The target is the molybdopterin synthase catalytic subunit from Sphingomonadales.

Target sequence: MAITVKLLDKPFNPGACVGPFTSAHPGLGAVCSFVGEVRGEDGVEALELLHYDRMTVRGMERLARNAAGRFALMGLIIVHRTGIMLPGESIVLVSACASHRRAAIDAVDYCMDHLKADSWFWKREKREGNWHWVEPRTADHADLARWSE

Starting minibinder: NEEDRKYYLEMGEDLIEAFKQLLKTEPESKKQLGKIARHSFEVYKKQLERAGLADIKELQEILEEYKREVLEQV

This is the structural model for those sequences.
């Protein structure tokens, strides 16, 4: 089973990541992918995600191993951006492949719930030339409850 | 397990250092950074609980240091 985890400080193309991944596993039953993008509404000029050192990658690697232990996967990709991003740029890709759709879908959902709830990133937005810190949302923790066990 | 214990010790130390630097370099954002730091503290604490490490003395000391060096400064 193949696991890929990357933290990038420059733009990436999710499609370019998924194509080789699915081609490497002939005979797949299912591939599920989620892509998060920077929204360009309400005057947002840029998004910045900050993190501290390589603990973020190690945390995402632990998450990927946990997902692989929980679901019957053939492969899992997590690619996440850090740094300054412009509207329309991809923030995160989670892609899972498996023999059966439920495992692939659930793994992506599981990974995204944990990525959103875990505070490996701190966020600020640029508006009218100025940066503003974004208050974290407590609702993200409720999403983790359904994976308790 | 010992690998998880080391991971969370390093993570806690890095969180403390990161917020101390942010508060030092961006004093005008103190109120906003305080809210972010309190949220990060609660997430870190929950991560320790999920990992079964909440009662480890070294990690409890990290939680107290975070309160003293970060949360009490905002």
């Amino acid at each position: 089973m193949a696991i890929t985890v990357k933290l990038l400080d420059k733009p990436f193309n999710p499609g370019a990541c998924v194509g080789p991944f699915t081609s490497a596993h002939p005979g797949l039953g299912a591939v599920c992918s989620f892509v998060g993008e920077v929204r360009g509404e309400d005057g947002v000029e840029a998004l910045e995600l900050l993190h501290y050192d390589r603990m973020t990658v190690r945390g995402m690697e632990r998450l990927a191993r946990n997902a692989a232990g929980r679901f019957a996967l053939m492969g899992l990709i997590i690619v996440h951006r850090t740094g300054i991003m412009l509207p329309g740029e991809s923030i995160v890709l989670v892609s899972a492949c498996a023999s059966h759709r439920r495992a692939a879908i659930d793994a992506v959902d599981y990974c995204m719930d944990h990525l959103k709830a875990d505070s490996w990133f701190w966020k600020r937005e640029k508006r009218e030339g100025n940066w503003h810190w974004v208050e974290p949302r407590t609702a993200d923790h409720a999403d983790l409850a359904r994976w308790s066990e | 397990n010992e690998e998880d214990r080391k991971y969370y010790l390093e993570m806690g130390e890095d969180l403390i250092e990161a917020f101390k630097q942010l508060l030092k370099t961006e004093p005008e954002s103190k109120k906003q950074l305080g809210k972010i730091a309190r949220h990060s503290f609660e997430v870190y604490k929950k991560q320790l609980e999920r990992a079964g490490l909440a009662d480890i003395k070294e990690l409890q000391e990290i939680l107290e240091e975070y309160k003293r060096e970060v949360l009490e400064q905002v």

All structures and outcomes here come from computed predictions, not from laboratory measurements.

## Aspartate at position 72

What does aspartate in place of the binder's Glu72 do? The design is superior by the score and becomes the reference, the running best on which edits are made. Neither side chain at this third-helix position keeps a lasting contact with the target, so the contacts do not explain the gain.

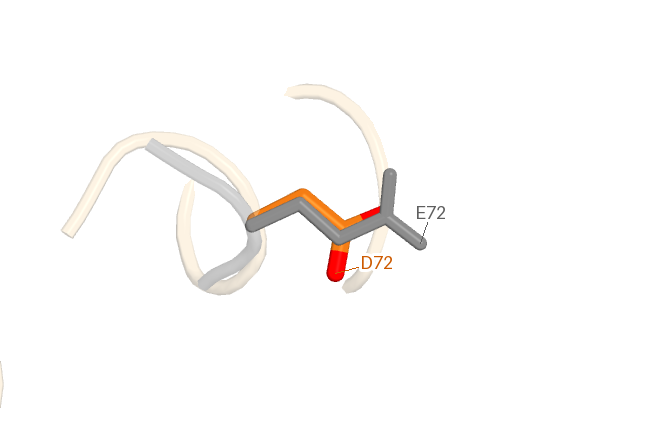
Aspartate (orange) in place of Glu72 (gray), with no target residue (otherwise blue) near enough to draw. Here and below, any dashes link polar atoms that lie close in one sampled model; the text follows the consensus of the predictions, so the two can differ.

## Histidine at position 8

How does histidine fare in place of Tyr8, in the binder's first helix? By the score it is superior, and the edit is kept. Tyrosine rests against the target's Arg62 and hydrogen-bonds to it, while histidine only grazes it. Elsewhere, the binder's Met11 and Asp14 gain packing and a salt bridge, respectively, with target Arg58, and binder Ser29 settles against target Trp133. These indirect gains may outweigh the loss.

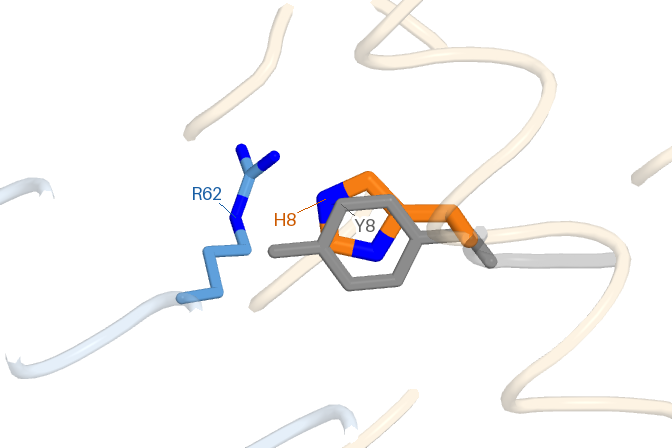
Histidine in place of Tyr8, with the target's Arg62.

## Phenylalanine at position 7

What happens with phenylalanine in place of the neighbouring Tyr7? This design is inferior by the score, so tyrosine stays. The ring still lies against the target's Arg58 and Arg62 but leaves Gly59, and the binder's Met11 and Asp14 lose their links to Arg58. The hydroxyl may help seat the ring along this target helix.

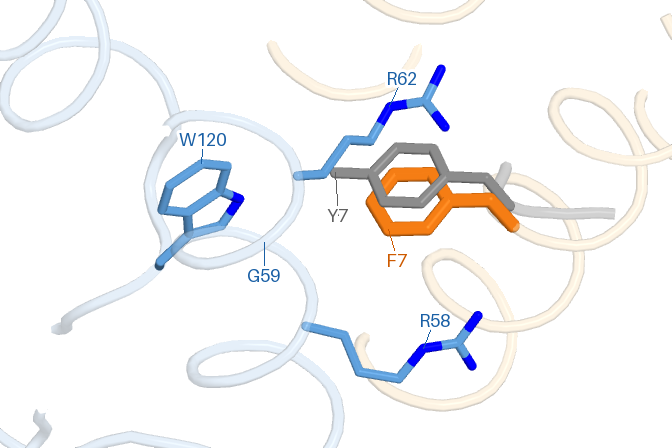
Phenylalanine in place of Tyr7, with the target's Arg58, Gly59, Arg62 and Trp120.

## Tryptophan at position 11

And tryptophan in place of Met11, a turn further along the binder's helix? It is inferior to the reference by the score and is dropped. Methionine touches the target's Met55 and Arg58, whereas tryptophan touches Met55 and Trp120. Binder Ser29 also stops packing against target Trp133. The bulky ring's new contact apparently fails to repay these losses.

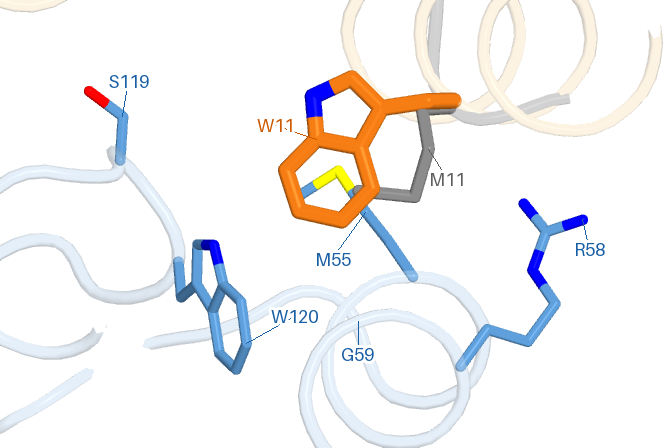
Tryptophan in place of Met11, near the target's Met55, Arg58 and Trp120.

## Threonine at position 43

What comes of threonine in place of Val43, in the binder's second helix? The score is about level, and the reference stands. Similar in shape to valine, threonine stays against the target's Asp118 and adds a hydrogen bond to its His141, as does the binder's Lys46. The new bonds may only offset the cost of taking polar groups out of water.

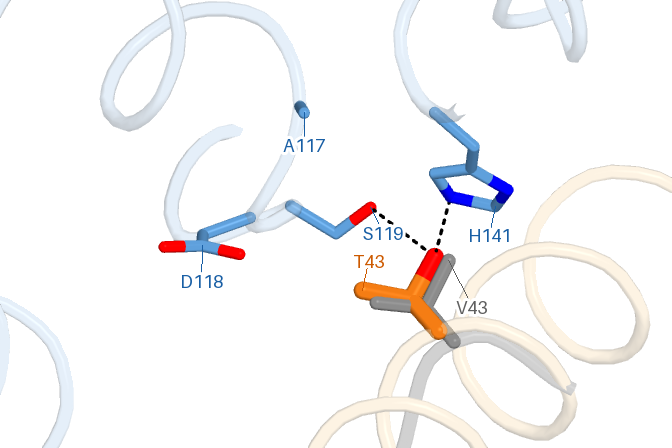
Threonine in place of Val43, with the target's Ala117, Asp118, Ser119 and His141.

## Glutamate at position 11

How does the binder respond to glutamate in place of Met11? The design is far inferior by the score and is discarded. The binder adopts a different pose, in which Glu11 hydrogen-bonds through backbone with the target's Asp9 instead of lying against Met55 and Arg58. A charge may be hard to accommodate at this packed position, even with an arginine nearby.

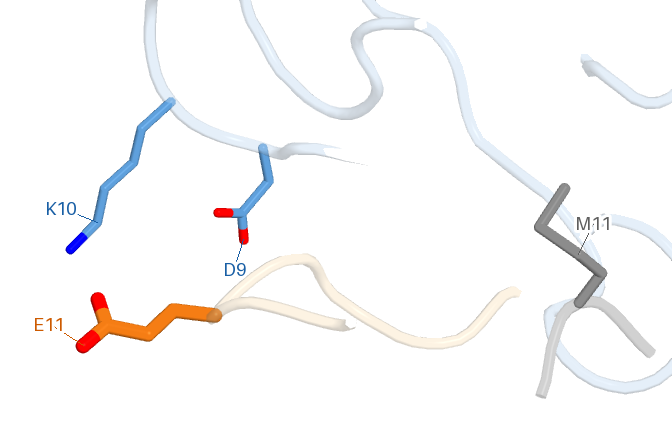
Glutamate in place of Met11, with the old binder overlaid on the new pose and the target's Asp9 and Lys10 drawn.

## Tryptophan at position 18

What about tryptophan in place of Ala18, in the binder's first helix? The two designs are comparable by the score, so alanine remains. Alanine already meets the target's Tyr52 and Trp122, and tryptophan adds Leu50 and His51. However, binder Leu22 shifts from target Trp122 to Trp133, binder Glu17 leaves Tyr52, and binder Ser29 loses its hydrogen bond to Trp133. Gains and losses seem to cancel.

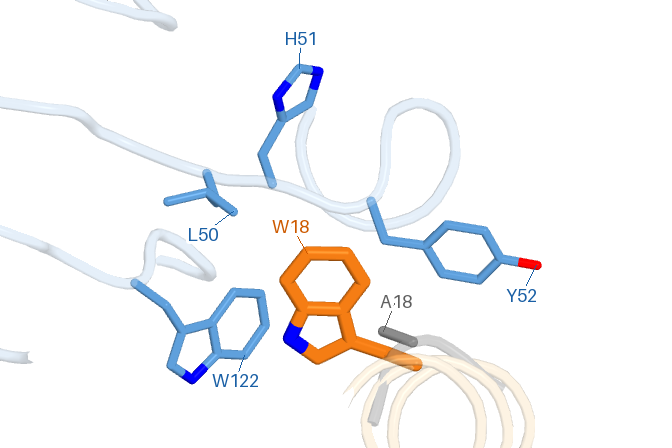
Tryptophan in place of Ala18, with the target's Leu50, His51, Tyr52 and Trp122.

## Valine at position 14

Where does valine in place of the binder's Asp14 leave the design? Inferior by the score, so the reference is unchanged. Both residues reach from the first helix to the target's Tyr52 and Met55, but valine cannot form aspartate's salt bridge to Arg58. That loss is a likely cause, although nearby packing also rearranges, with binder Met11 leaving Arg58.

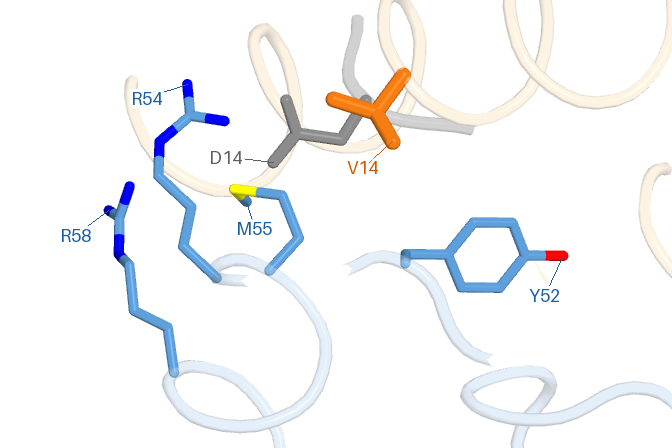
Valine in place of Asp14, with the target's Tyr52, Arg54, Met55 and Arg58.

## Tyrosine at position 43

What is the effect of tyrosine in place of the binder's Val43? The design roughly ties with the reference by the score and is not kept. Tyrosine retains contact with the target's Asp118, hydrogen-bonds to it, and reaches Ala117, His141 and Leu144. Binder Ser40 gains a hydrogen bond to target Ser119, but binder Gln47 loses its bond to Asp118 and binder Ile36 leaves target Trp122. The larger residue appears to trade contacts with its neighbours.

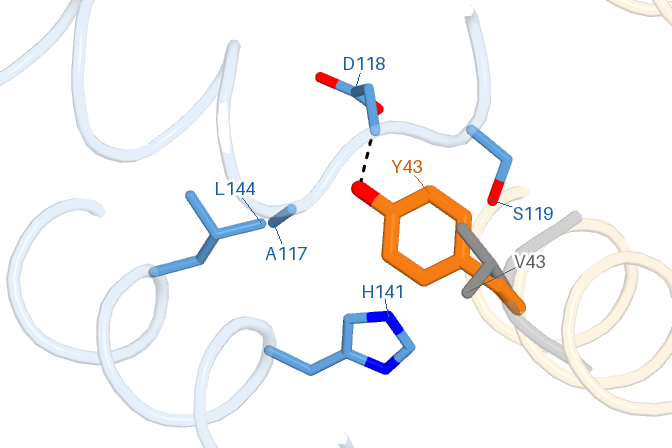
Tyrosine in place of Val43, near the target's Ala117, Asp118, His141 and Leu144.

## Glutamine at position 11

How does glutamine do in place of the binder's Met11? This design is superior by the score and becomes the reference. Glutamine still lies against the target's Met55, adds a hydrogen bond to that residue's backbone, and exchanges packing against Arg58 for a hydrogen bond. It probably suits the site by combining a methionine-like reach with a neutral amide that both donates and accepts hydrogen bonds.

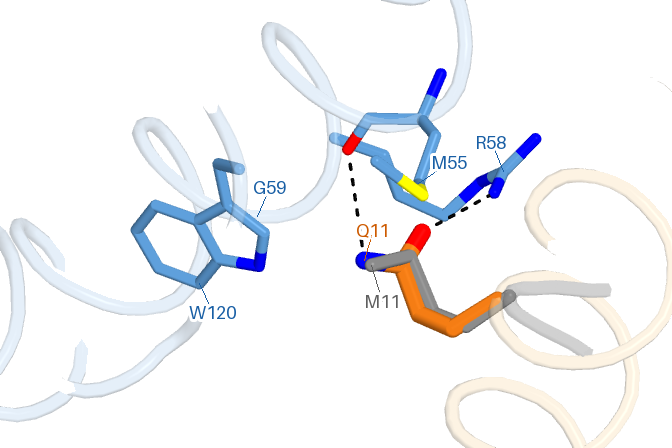
Glutamine in place of Met11, with the target's Met55, Arg58, Gly59 and Trp120.

## Threonine at position 46

What follows from threonine in place of Lys46, in the binder's second helix? The score is essentially unchanged, and lysine stays. Lysine only brushes the target's His141, while threonine rests against it. That small addition seems to count for little.

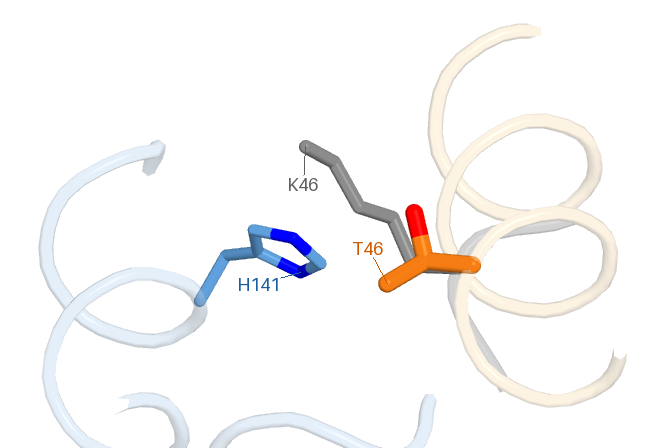
Threonine in place of Lys46, with the target's His141.

## Isoleucine at position 17

And isoleucine in place of Glu17, in the binder's first helix? By the score it is about even with the reference, which is retained. Either side chain leans on the target's Tyr52, suggesting that this contact needs no charge and gains little from a more hydrophobic partner.

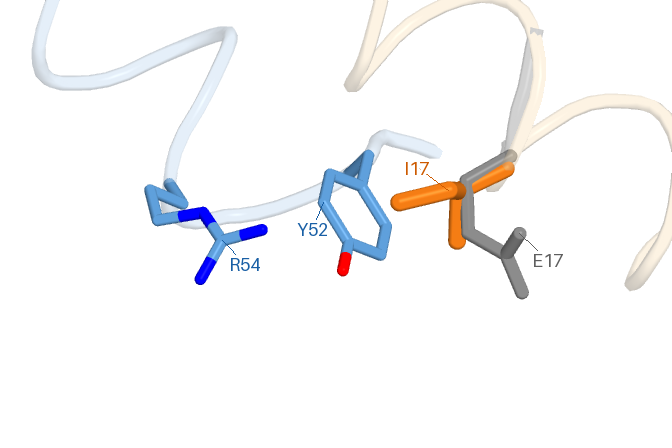
Isoleucine in place of Glu17, with the target's Tyr52 and Arg54.

## Glutamate at position 14

What happens with glutamate in place of the binder's Asp14? The result is far inferior by the score, and the edit is dropped. In the current reference, aspartate forms salt bridges with the target's Arg54 and Arg58. Glutamate stays against Tyr52 and Met55 but makes neither bridge, and binder Gln11 loses both its packing and its hydrogen bond with Met55. The charge is the same, so the extra methylene probably puts the carboxylate out of position.

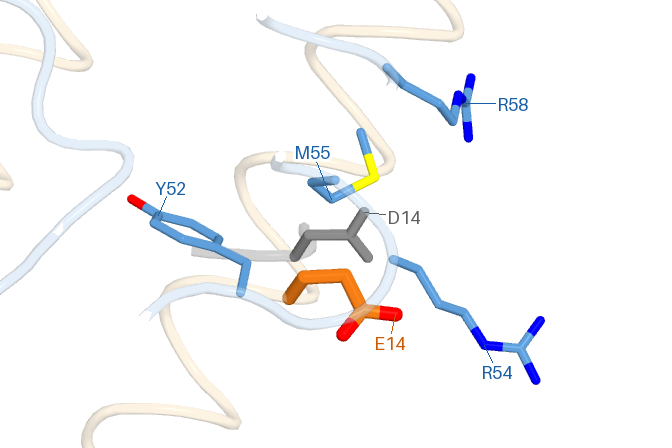
Glutamate in place of Asp14, with the target's Tyr52, Arg54, Met55 and Arg58.

## Glutamate at position 7

How does glutamate fare in place of the binder's Tyr7? It is inferior by a wide margin on the score, so tyrosine remains. Packing along the target's Arg58, Gly59 and Arg62 gives way to salt bridges with Arg62 and Arg65. Binder Asp4 loses its own bridge to Arg62, and binder Gln11 swaps its hydrogen bond to the Met55 backbone for bonds to target Arg62 and Trp120. Charge pairing seems a poor substitute for a ring covering the space above a glycine.

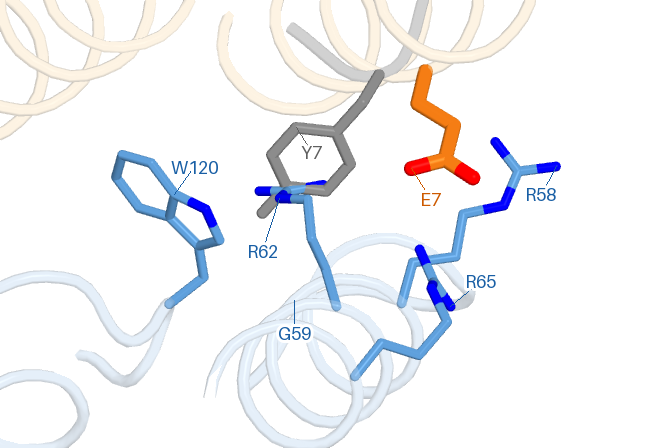
Glutamate in place of Tyr7, near the target's Arg58, Gly59, Arg62 and Arg65.

## Tyrosine at position 14

What does tyrosine in place of the binder's Asp14 bring? A design that is far inferior by the score and is set aside. Tyrosine keeps contact with the target's Tyr52 and Met55, reaches Trp122 and hydrogen-bonds to the Tyr52 backbone. Yet the bridges to target Arg54 and Arg58 vanish, along with binder Gln11's hydrogen bonds to Met55 and Arg58. Added packing apparently cannot replace this polar network.

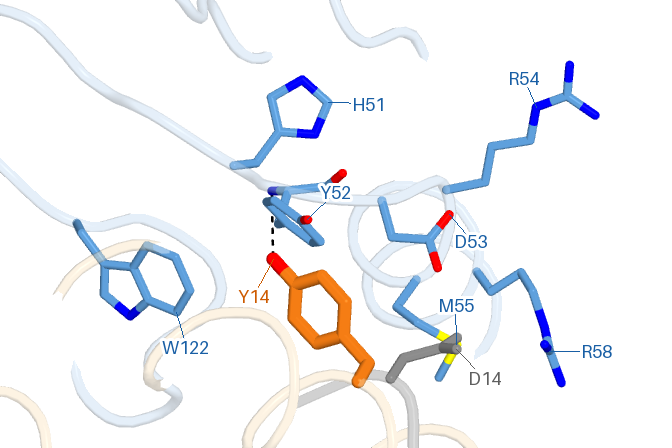
Tyrosine in place of Asp14, near the target's Tyr52, Arg54, Met55, Arg58 and Trp122.

## Aspartate at position 11

What about aspartate in place of the binder's Gln11? By the score this design is far inferior, and glutamine stays. The binder takes another pose, with Asp11 just skimming the target's Asp9 and glutamine's contacts with Met55 and Arg58 gone. Both acids tried here alter the pose, which points to negative charge more than length as the problem.

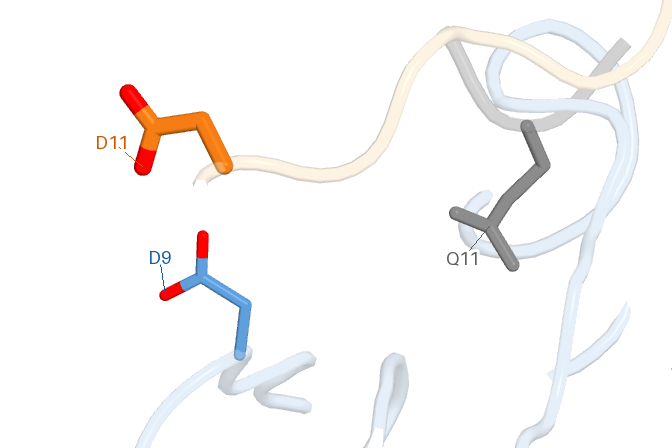
Aspartate in place of Gln11, with the old binder overlaid on the new pose and the target's Asp9 drawn.

## The resulting design

Which design comes out on top? The one with aspartate in place of Glu72, histidine in place of Tyr8 and glutamine in place of Met11. It is far superior to the starting binder by the score, and its interface is predicted with confidence.

Final sequence: NEEDRKYHLEQGEDLIEAFKQLLKTEPESKKQLGKIARHSFEVYKKQLERAGLADIKELQEILEEYKREVLDQV

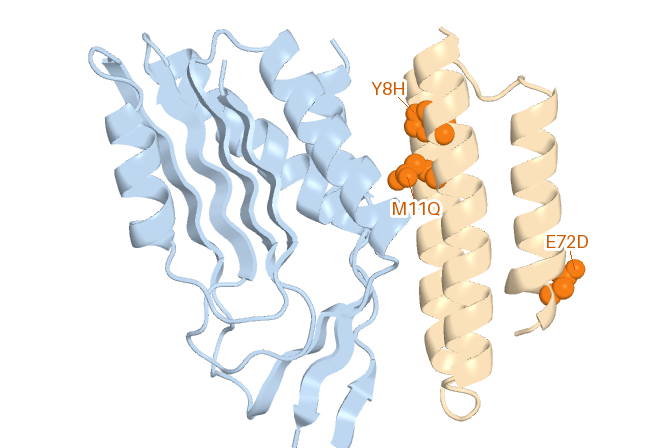
The final complex, with the target pale blue, the binder pale orange and side chains that differ from the start as orange spheres.

## What the target wants

What do the predictions favor in a binder? On the first helix, they favor tyrosine at 7 over the target's Gly59, neutral glutamine at 11 bonding to the target's Met55 backbone and Arg58, and a short aspartate at 14 pairing with target Arg54 and Arg58. The binder's Asp4 and Glu10 add salt bridges to this arginine-rich helix. Histidine at 8 and aspartate at 72 are also favored, despite little or no direct contact.

Further along, the binder's hydrophobic Ala18, Phe19, Leu22, Leu33 and Ile36 cover the target's Trp122 and Trp133, while binder Glu26, Ser40 and Gln47 make polar contacts with target Arg124, Trp122 and Asp118, respectively. Of these positions only 18 is varied, so the others' roles rest on the modelled structure alone. Binder positions 17, 18, 43 and 46 tolerate the edits tried without benefiting.

The predictions argue against an acid or tryptophan at 11, phenylalanine or glutamate at 7, and replacing Asp14, even with glutamate. Extra contacts are not expected to strengthen binding when they cost the network around the target's Met55 and Arg58.